Researcher: The binder covers a helix, a neighbouring strand and the following loop on its target, leucine-responsive regulatory protein.

The target sequence is: MDTQTAGPLFNLTEKDRQLLGLLQANAREPTASLARKLEVSRSSVQERITRLEKAGVITGYSVRIDQNRLQQTINCFTMTSCTNKSYTDVMTSLRKMDSVQAVYAVSGESDFIIHLATPTLSELNAELTRINMIKGVAHTASHIVMETKFSRKLTV

The starting minibinder, 65 residues long, is: MSSEWEFEVREFRSTDSDEFLRELEKAYEELKKALASGEVKNAIIIWIMRGGTWEMIVRILRRRR

Predicted starting complex, target first:
């Protein structure tokens, strides 16, 4: 997985931009409907989709799921300070933990911010204990998400 | 922020992981409920692990009674 960099910048036409927005709203929208809204042919819609996929602008498709209907998820952002600045052992261990959603190298007093997601506080405690036992981790300070005030998806 | 709200800070420290987790769970559930009801406007729980010590700092903006 690339770190922070993506592929080269891509020049989007206005129709391509509109298409991406429609697909972000409903990835299952029929080609005929997309063509009608974009005022292009159905074949043009398909050609644009194929081109955007091949260029890596569209990286995949997914579903939006209300996780609270499946199980509760507790999110936590953990500021992590390390004694060993090579970070090799820490990164190797964190990559193996399914509860770790993301790791950010940051400026400031902490070396990393770790995004953890677990179903319960007990499991979160177990995962944080495991992180604190990793060779090179000095201490952690975890901020539990009490409430999501808002969440924004990037749109085109 | 109106004078209807007061700021509260709680701290808890333990060397017993099970005791700490019970207090954390208690605070978490209390504050989730209070946020939902509007009794609490904002709550922050900071959970620190350092050398065999567990420390919790809770900052609460609560409706004045």
């Amino acid at each position: 997985m690339d770190t922070q960099t993506a592929g080269p910048l891509f020049n989007l036409t206005e129709k391509d931009r509109q298409l991406l927005g429609l697909l972000q709203a409903n990835a299952r929208e029929p080609t005929a409907s997309l063509a009608r809204k974009l005022e292009v042919s159905r074949s043009s819609v398909q050609e644009r989709i194929t081109r955007l996929e091949k260029a890596g602008v569209i990286t995949g498709y997914s579903v939006r799921i209300d996780q609270n209907r499946l199980q509760q998820t507790i999110n936590c952002f953990t500021m992590t300070s390390c004694t060993n600045k090579s970070y090799t052992d820490v990164m190797t261990s964190l990559r193996k933990m399914d509860s770790v959603q993301a790791v950010y190298a940051v400026s400031g007093e902490s070396d990393f911010i770790i995004h953890l997601a677990t179903p319960t506080l007990s499991e979160l405690n177990a995962e944080l204990t495991r992180i604190n036992m990793i060779k090179g981790v000095a201490h952690t300070a975890s901020h539990i998400v009490m409430e999501t005030k808002f969440s924004r998806k990037l749109t085109v | 922020m109106s004078s209807e709200w007061e700021f509260e800070v709680r701290e808890f420290r333990s060397t017993d992981s099970d005791e700490f987790l019970r207090e954390l769970e208690k605070a978490y559930e209390e504050l989730k409920k209070a946020l939902a009801s509007g009794e609490v406007k904002n709550a922050i729980i900071i959970w620190i692990m350092r050398g065999g010590t567990w420390e919790m700092i809770v900052r609460i903006l609560r409706r004045r009674r």

How do they meet?

Modeller: The binder's second strand pairs with the target backbone at Thr140, Ser142 and Ile144, while its first helix covers target Leu121 and Met146. All structures and outcomes here are computed, and none is confirmed by experiment. Each mutant is compared with the template, the best design so far.

Researcher: Give a verdict on Y28I, K32G, W47S and W54N together: tighter, looser or the same binding?

Modeller: Far looser, by prediction. No reliable complex emerges. In the template, binder Tyr28 and Trp47 cover hydrophobic target residues including Leu121, Leu124 and Ile144, and binder Lys32 hydrogen-bonds to the target backbone. Shrinking them plausibly strips that support, though no single substitution can be blamed.

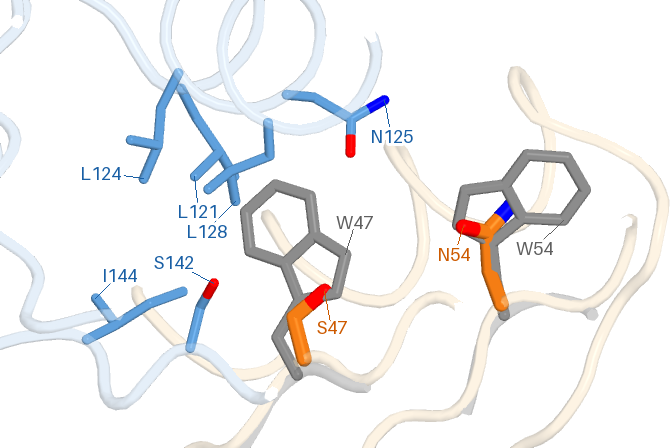
W47S and W54N, with old side chains gray, new ones orange, and target residues including Leu124, Asn125 and Leu128 blue. In every panel, a dashed line is a polar contact in that particular model; a bond that most other predictions lack is treated as absent in the text.

Researcher: Verdict on G51D?

Modeller: Predicted neutral. Neither glycine nor aspartate in this binder loop keeps contact with the target.

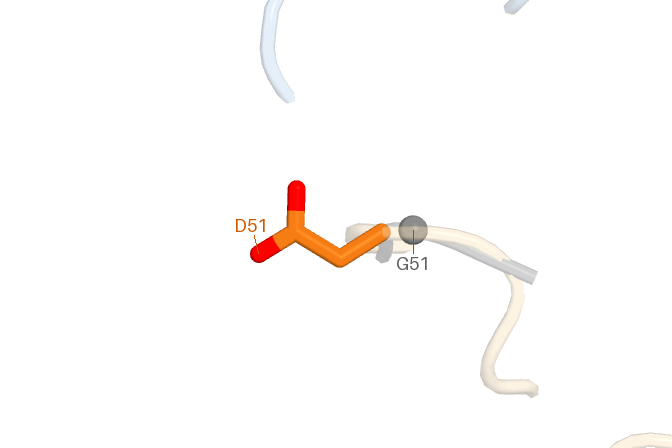
G51D, with no target residue near enough to draw.

Researcher: Would K32Q make a stronger or weaker binder?

Modeller: Neither; predicted binding is comparable. Glutamine keeps lysine's hydrogen bond to the backbone of target Met146. It loses the packing against that methionine, but binder Leu31 gains contact there, perhaps compensating.

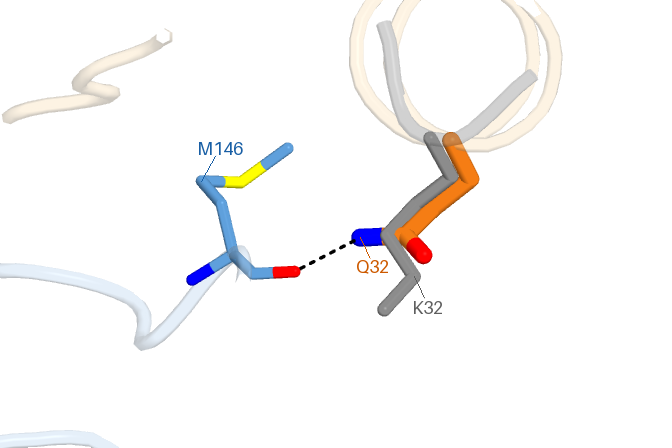
K32Q beside target Met146.

Researcher: L21A, E25F, A43K and I44Y: tighter, looser or the same?

Modeller: Much looser in the prediction, with no dependable placement of the binder. Its Leu21 and Glu25 normally rest on target Leu121, while positions 43 and 44 only graze the target. Lost leucine packing may matter, but so may the bulkier replacements.

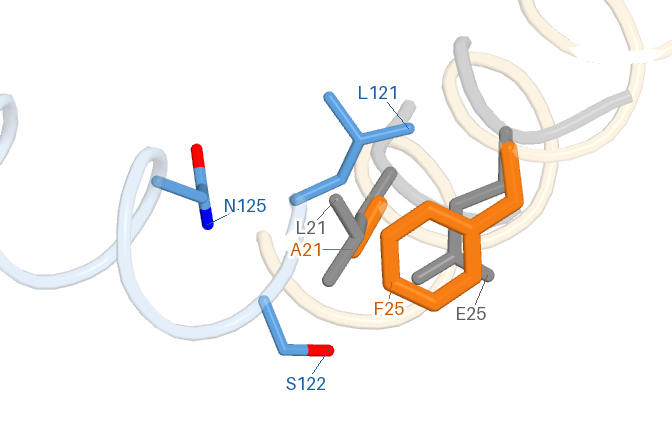
L21A and E25F with target Leu121, Ser122 and Asn125.

Researcher: Your verdict on M49R?

Modeller: Detrimental, as modelled. This strand position keeps its backbone bond to target Thr140 and its contact with Asn132, but loses target Leu128. Methionine probably suits that hydrophobic neighbour better than charged arginine does.

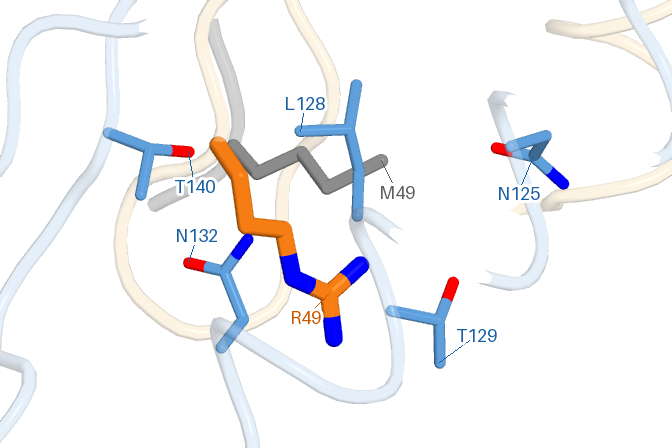
M49R among target Leu128, Asn132 and Thr140.

Researcher: With D18A, is the binder stronger or weaker?

Modeller: Neither, by prediction. This helix position has no lasting target contact either way. Binder Leu21 picks up target Asn125, without evident benefit.

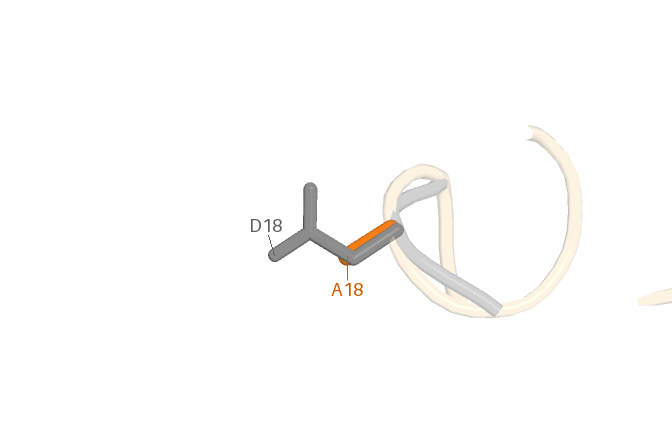
D18A, with no target residue within drawing range.

Researcher: Is binding with S17N tighter, looser or the same?

Modeller: Predicted tighter, and this mutant becomes the template. Serine in the binder's first helix only brushes target Asn125, whereas asparagine hydrogen-bonds to it, probably because its amide reaches farther. Binder Leu21 also settles against that residue.

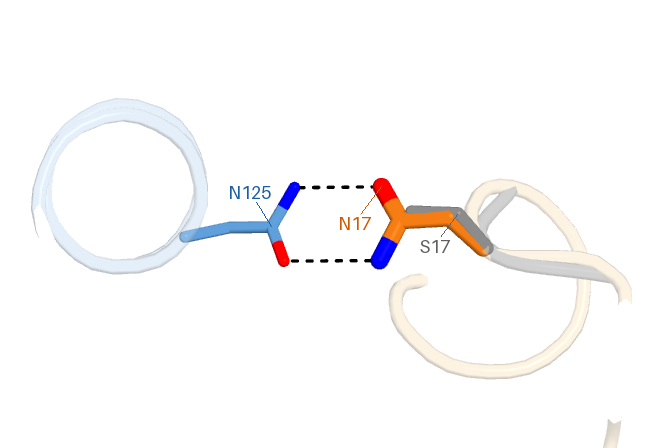
S17N beside target Asn125.

Researcher: Verdict on N42E, I44T, I46V and R50K?

Modeller: Predicted beneficial, so all of these strand substitutions join the template. Binder Glu42 forms a salt bridge with target Lys149, where asparagine has no stable contact. Binder Val46 and Lys50 preserve contacts with target His143 and His139 respectively, Thr44 stays peripheral, and binder Leu24 loses target Ile144. The charge pair is a plausible cause, but it is not isolated.

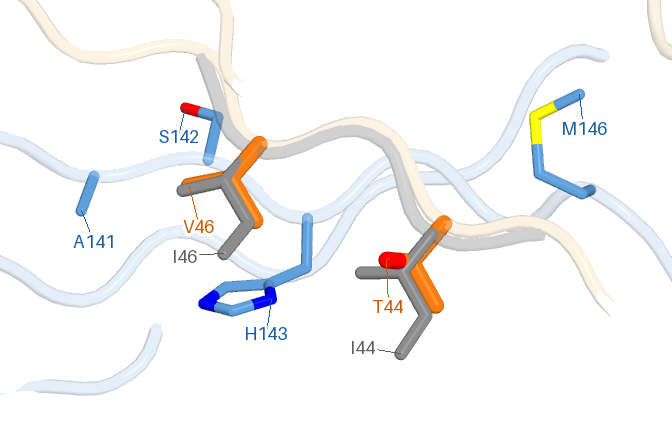
I46V and I44T near target His143 and Met146.

Researcher: On this template, is K32Q stronger or weaker?

Modeller: Neither, as computed. The hydrogen bond to target Met146 survives, and packing there again passes to binder Leu31. Binder Leu24 also regains target Ile144. The template keeps Lys32.

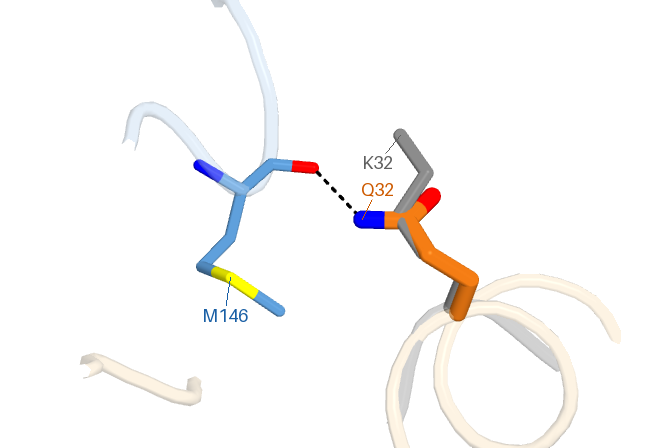
K32Q next to target Met146.

Researcher: N17I, K32M, I48L and K50L: tighter, looser or the same?

Modeller: Far looser, as modelled. Isoleucine and methionine cannot supply the hydrogen bonds to target Asn125 and the Met146 backbone. The new leucines still meet target Ala141 and His139, but binder Leu21 loses target Leu121 and Ser122, and binder Ile45 loses its packing on target Ile144. Removing polar anchors may unsettle the helix, though the effects cannot be separated.

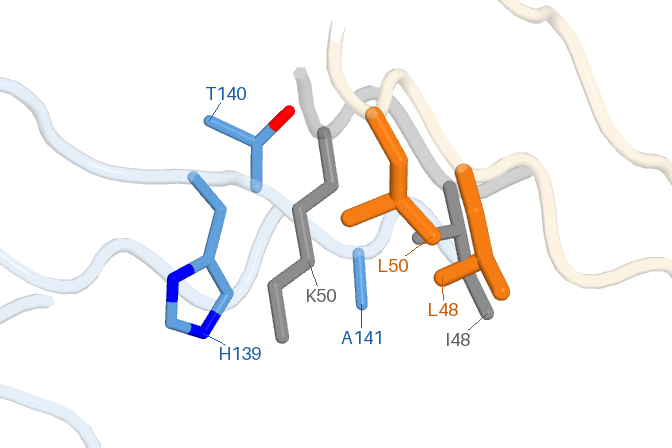
I48L and K50L along target His139, Thr140 and Ala141.

Researcher: What is the verdict on L21Y?

Modeller: Neutral in the prediction. Tyrosine covers target Leu121, Ser122 and Asn125 as leucine does, and adds a hydrogen bond to the Ser122 backbone. That bond may only repay the cost of taking the hydroxyl out of water.

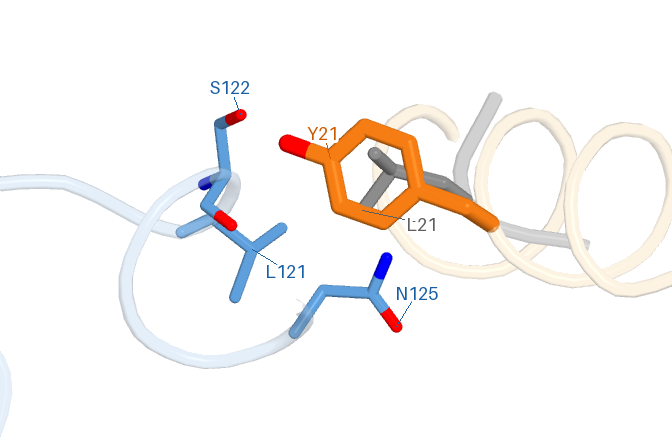
L21Y with target Leu121, Ser122 and Asn125.

Researcher: Would N17S, E42N, V46I and K50R give a stronger or weaker binder?

Modeller: Weaker, by prediction. These reversions remove the hydrogen bond to target Asn125 and the salt bridge to target Lys149, while the histidine contacts persist. Binder Leu21 also loses target Asn125. This supports a role for the polar links without saying which matters more.

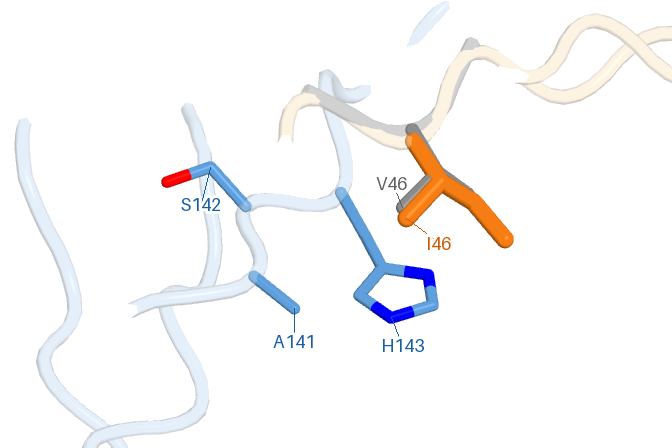
V46I near target Ala141, Ser142 and His143.

Researcher: Give a verdict on W47F: tighter, looser or the same?

Modeller: The same, as computed. Phenylalanine loses target Asn125 but retains target Leu124, Leu128 and Ile144, along with the backbone bond to Ser142. A smaller aromatic ring seems sufficient for this hydrophobic patch.

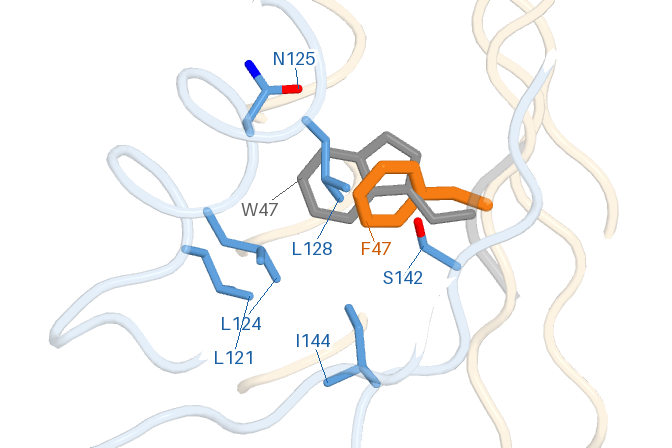
W47F among target Leu124, Leu128 and Ile144.

Researcher: Verdict on L21A, I45S, M49T and K50L?

Modeller: Predicted to be severely detrimental, with no trustworthy bound arrangement. In the template, binder Leu21, Ile45 and Met49 lie against target Leu121, Met146 and Leu128 respectively. Smaller or more polar replacements probably leave those surfaces poorly covered, though each substitution's share is unknown.

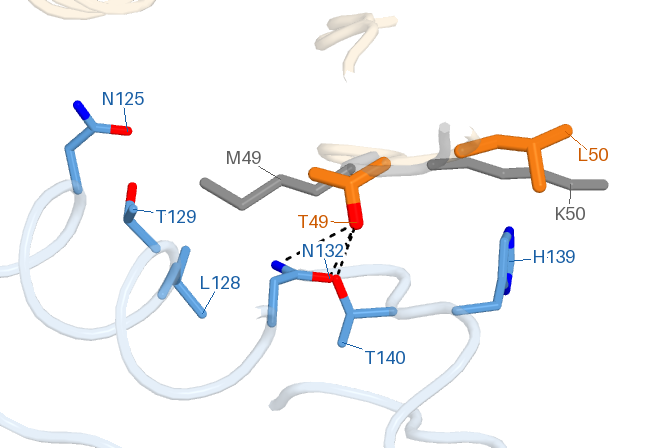
M49T and K50L near target Leu128, Asn132 and His139.

Researcher: With E25Q, L31P, K41L and I45A, stronger or weaker?

Modeller: Much weaker, as modelled. Binder Ala45 keeps the backbone bond to target Ile144 but loses isoleucine's packing there and on Met146. Binder Gln25 still touches target Leu121, yet binder Leu21 and Leu24 lose it. Positions 31 and 41 stay marginal, although proline may distort the binder's helix.

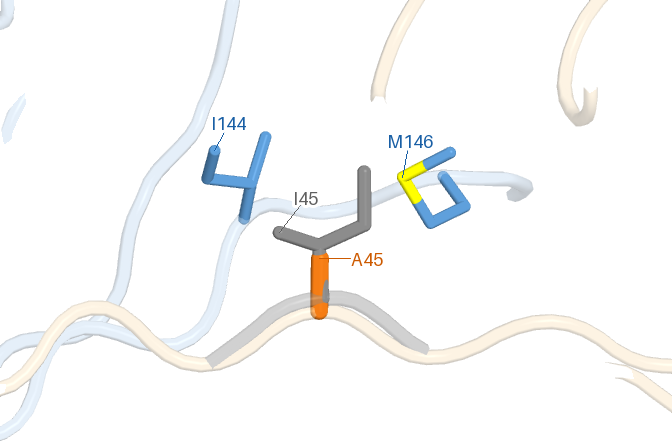
I45A beside target Ile144 and Met146.

Researcher: W54D: tighter, looser or the same?

Modeller: Tighter in the prediction, making this the new template. Tryptophan on the binder's third strand only skims target Asn125, and aspartate makes no persistent contact. Binder Leu24 regains target Ile144, while binder Trp47 loses packing against target Ser142 and Ile144. These shifts do not clearly explain the gain.

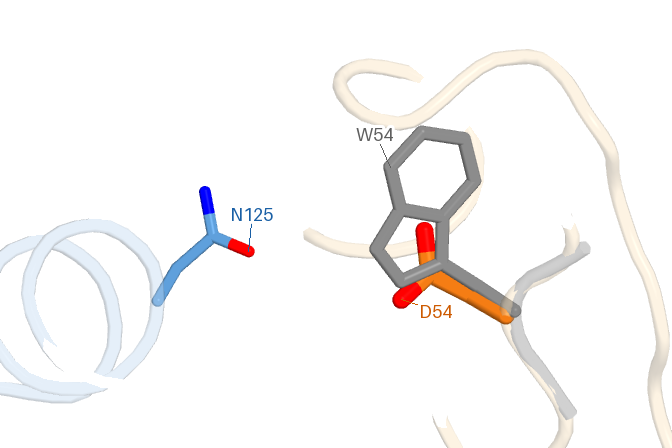
W54D with target Asn125.

Researcher: And the verdict on K32Q in this background?

Modeller: Predicted neutral, so lysine stays. Glutamine again donates the hydrogen bond to target Met146, with binder Leu31 taking over the packing.

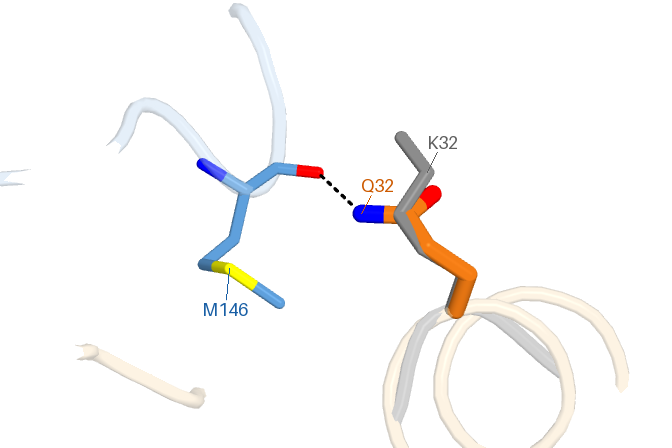
K32Q alongside target Met146.

Researcher: Which design is best overall?

Modeller: The one carrying S17N, N42E, I44T, I46V, R50K and W54D. Its predicted binding is far better than the starting design's, and its interface is modelled with confidence.

Its sequence is: MSSEWEFEVREFRSTDNDEFLRELEKAYEELKKALASGEVKEATIVWIMKGGTDEMIVRILRRRR

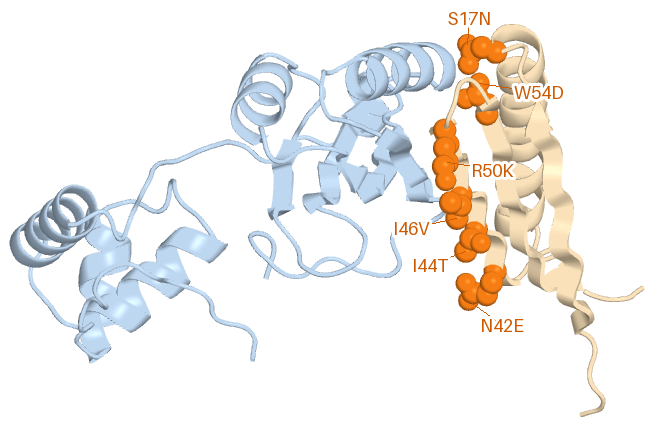
The final complex, with the target pale blue, the binder pale orange and side chains that differ from the start as orange spheres.

Researcher: What does this target want from a binder?

Modeller: The predictions favor a strand paired with the target's through the backbone at binder positions 45, 47 and 49, each carrying a substantial hydrophobic side chain. That means isoleucine at 45 for target Ile144 and Met146, tryptophan or phenylalanine at 47 for target Leu124 and Leu128, and methionine at 49 for Leu128. On the binder helix, leucine or tyrosine at 21 joins Leu24 and Tyr28 over target Leu121.

Around that core, they favor polar partners: asparagine at 17 for target Asn125, lysine or glutamine at 32 for the target Met146 backbone, and probably glutamate at 42 for target Lys149. Aspartate is preferred to tryptophan at 54, for unclear reasons. They argue against arginine at 49 and, from combined substitutions only, against shrinking the hydrophobic core, replacing the hydrogen-bonding side chains with nonpolar ones, or putting proline in the helix.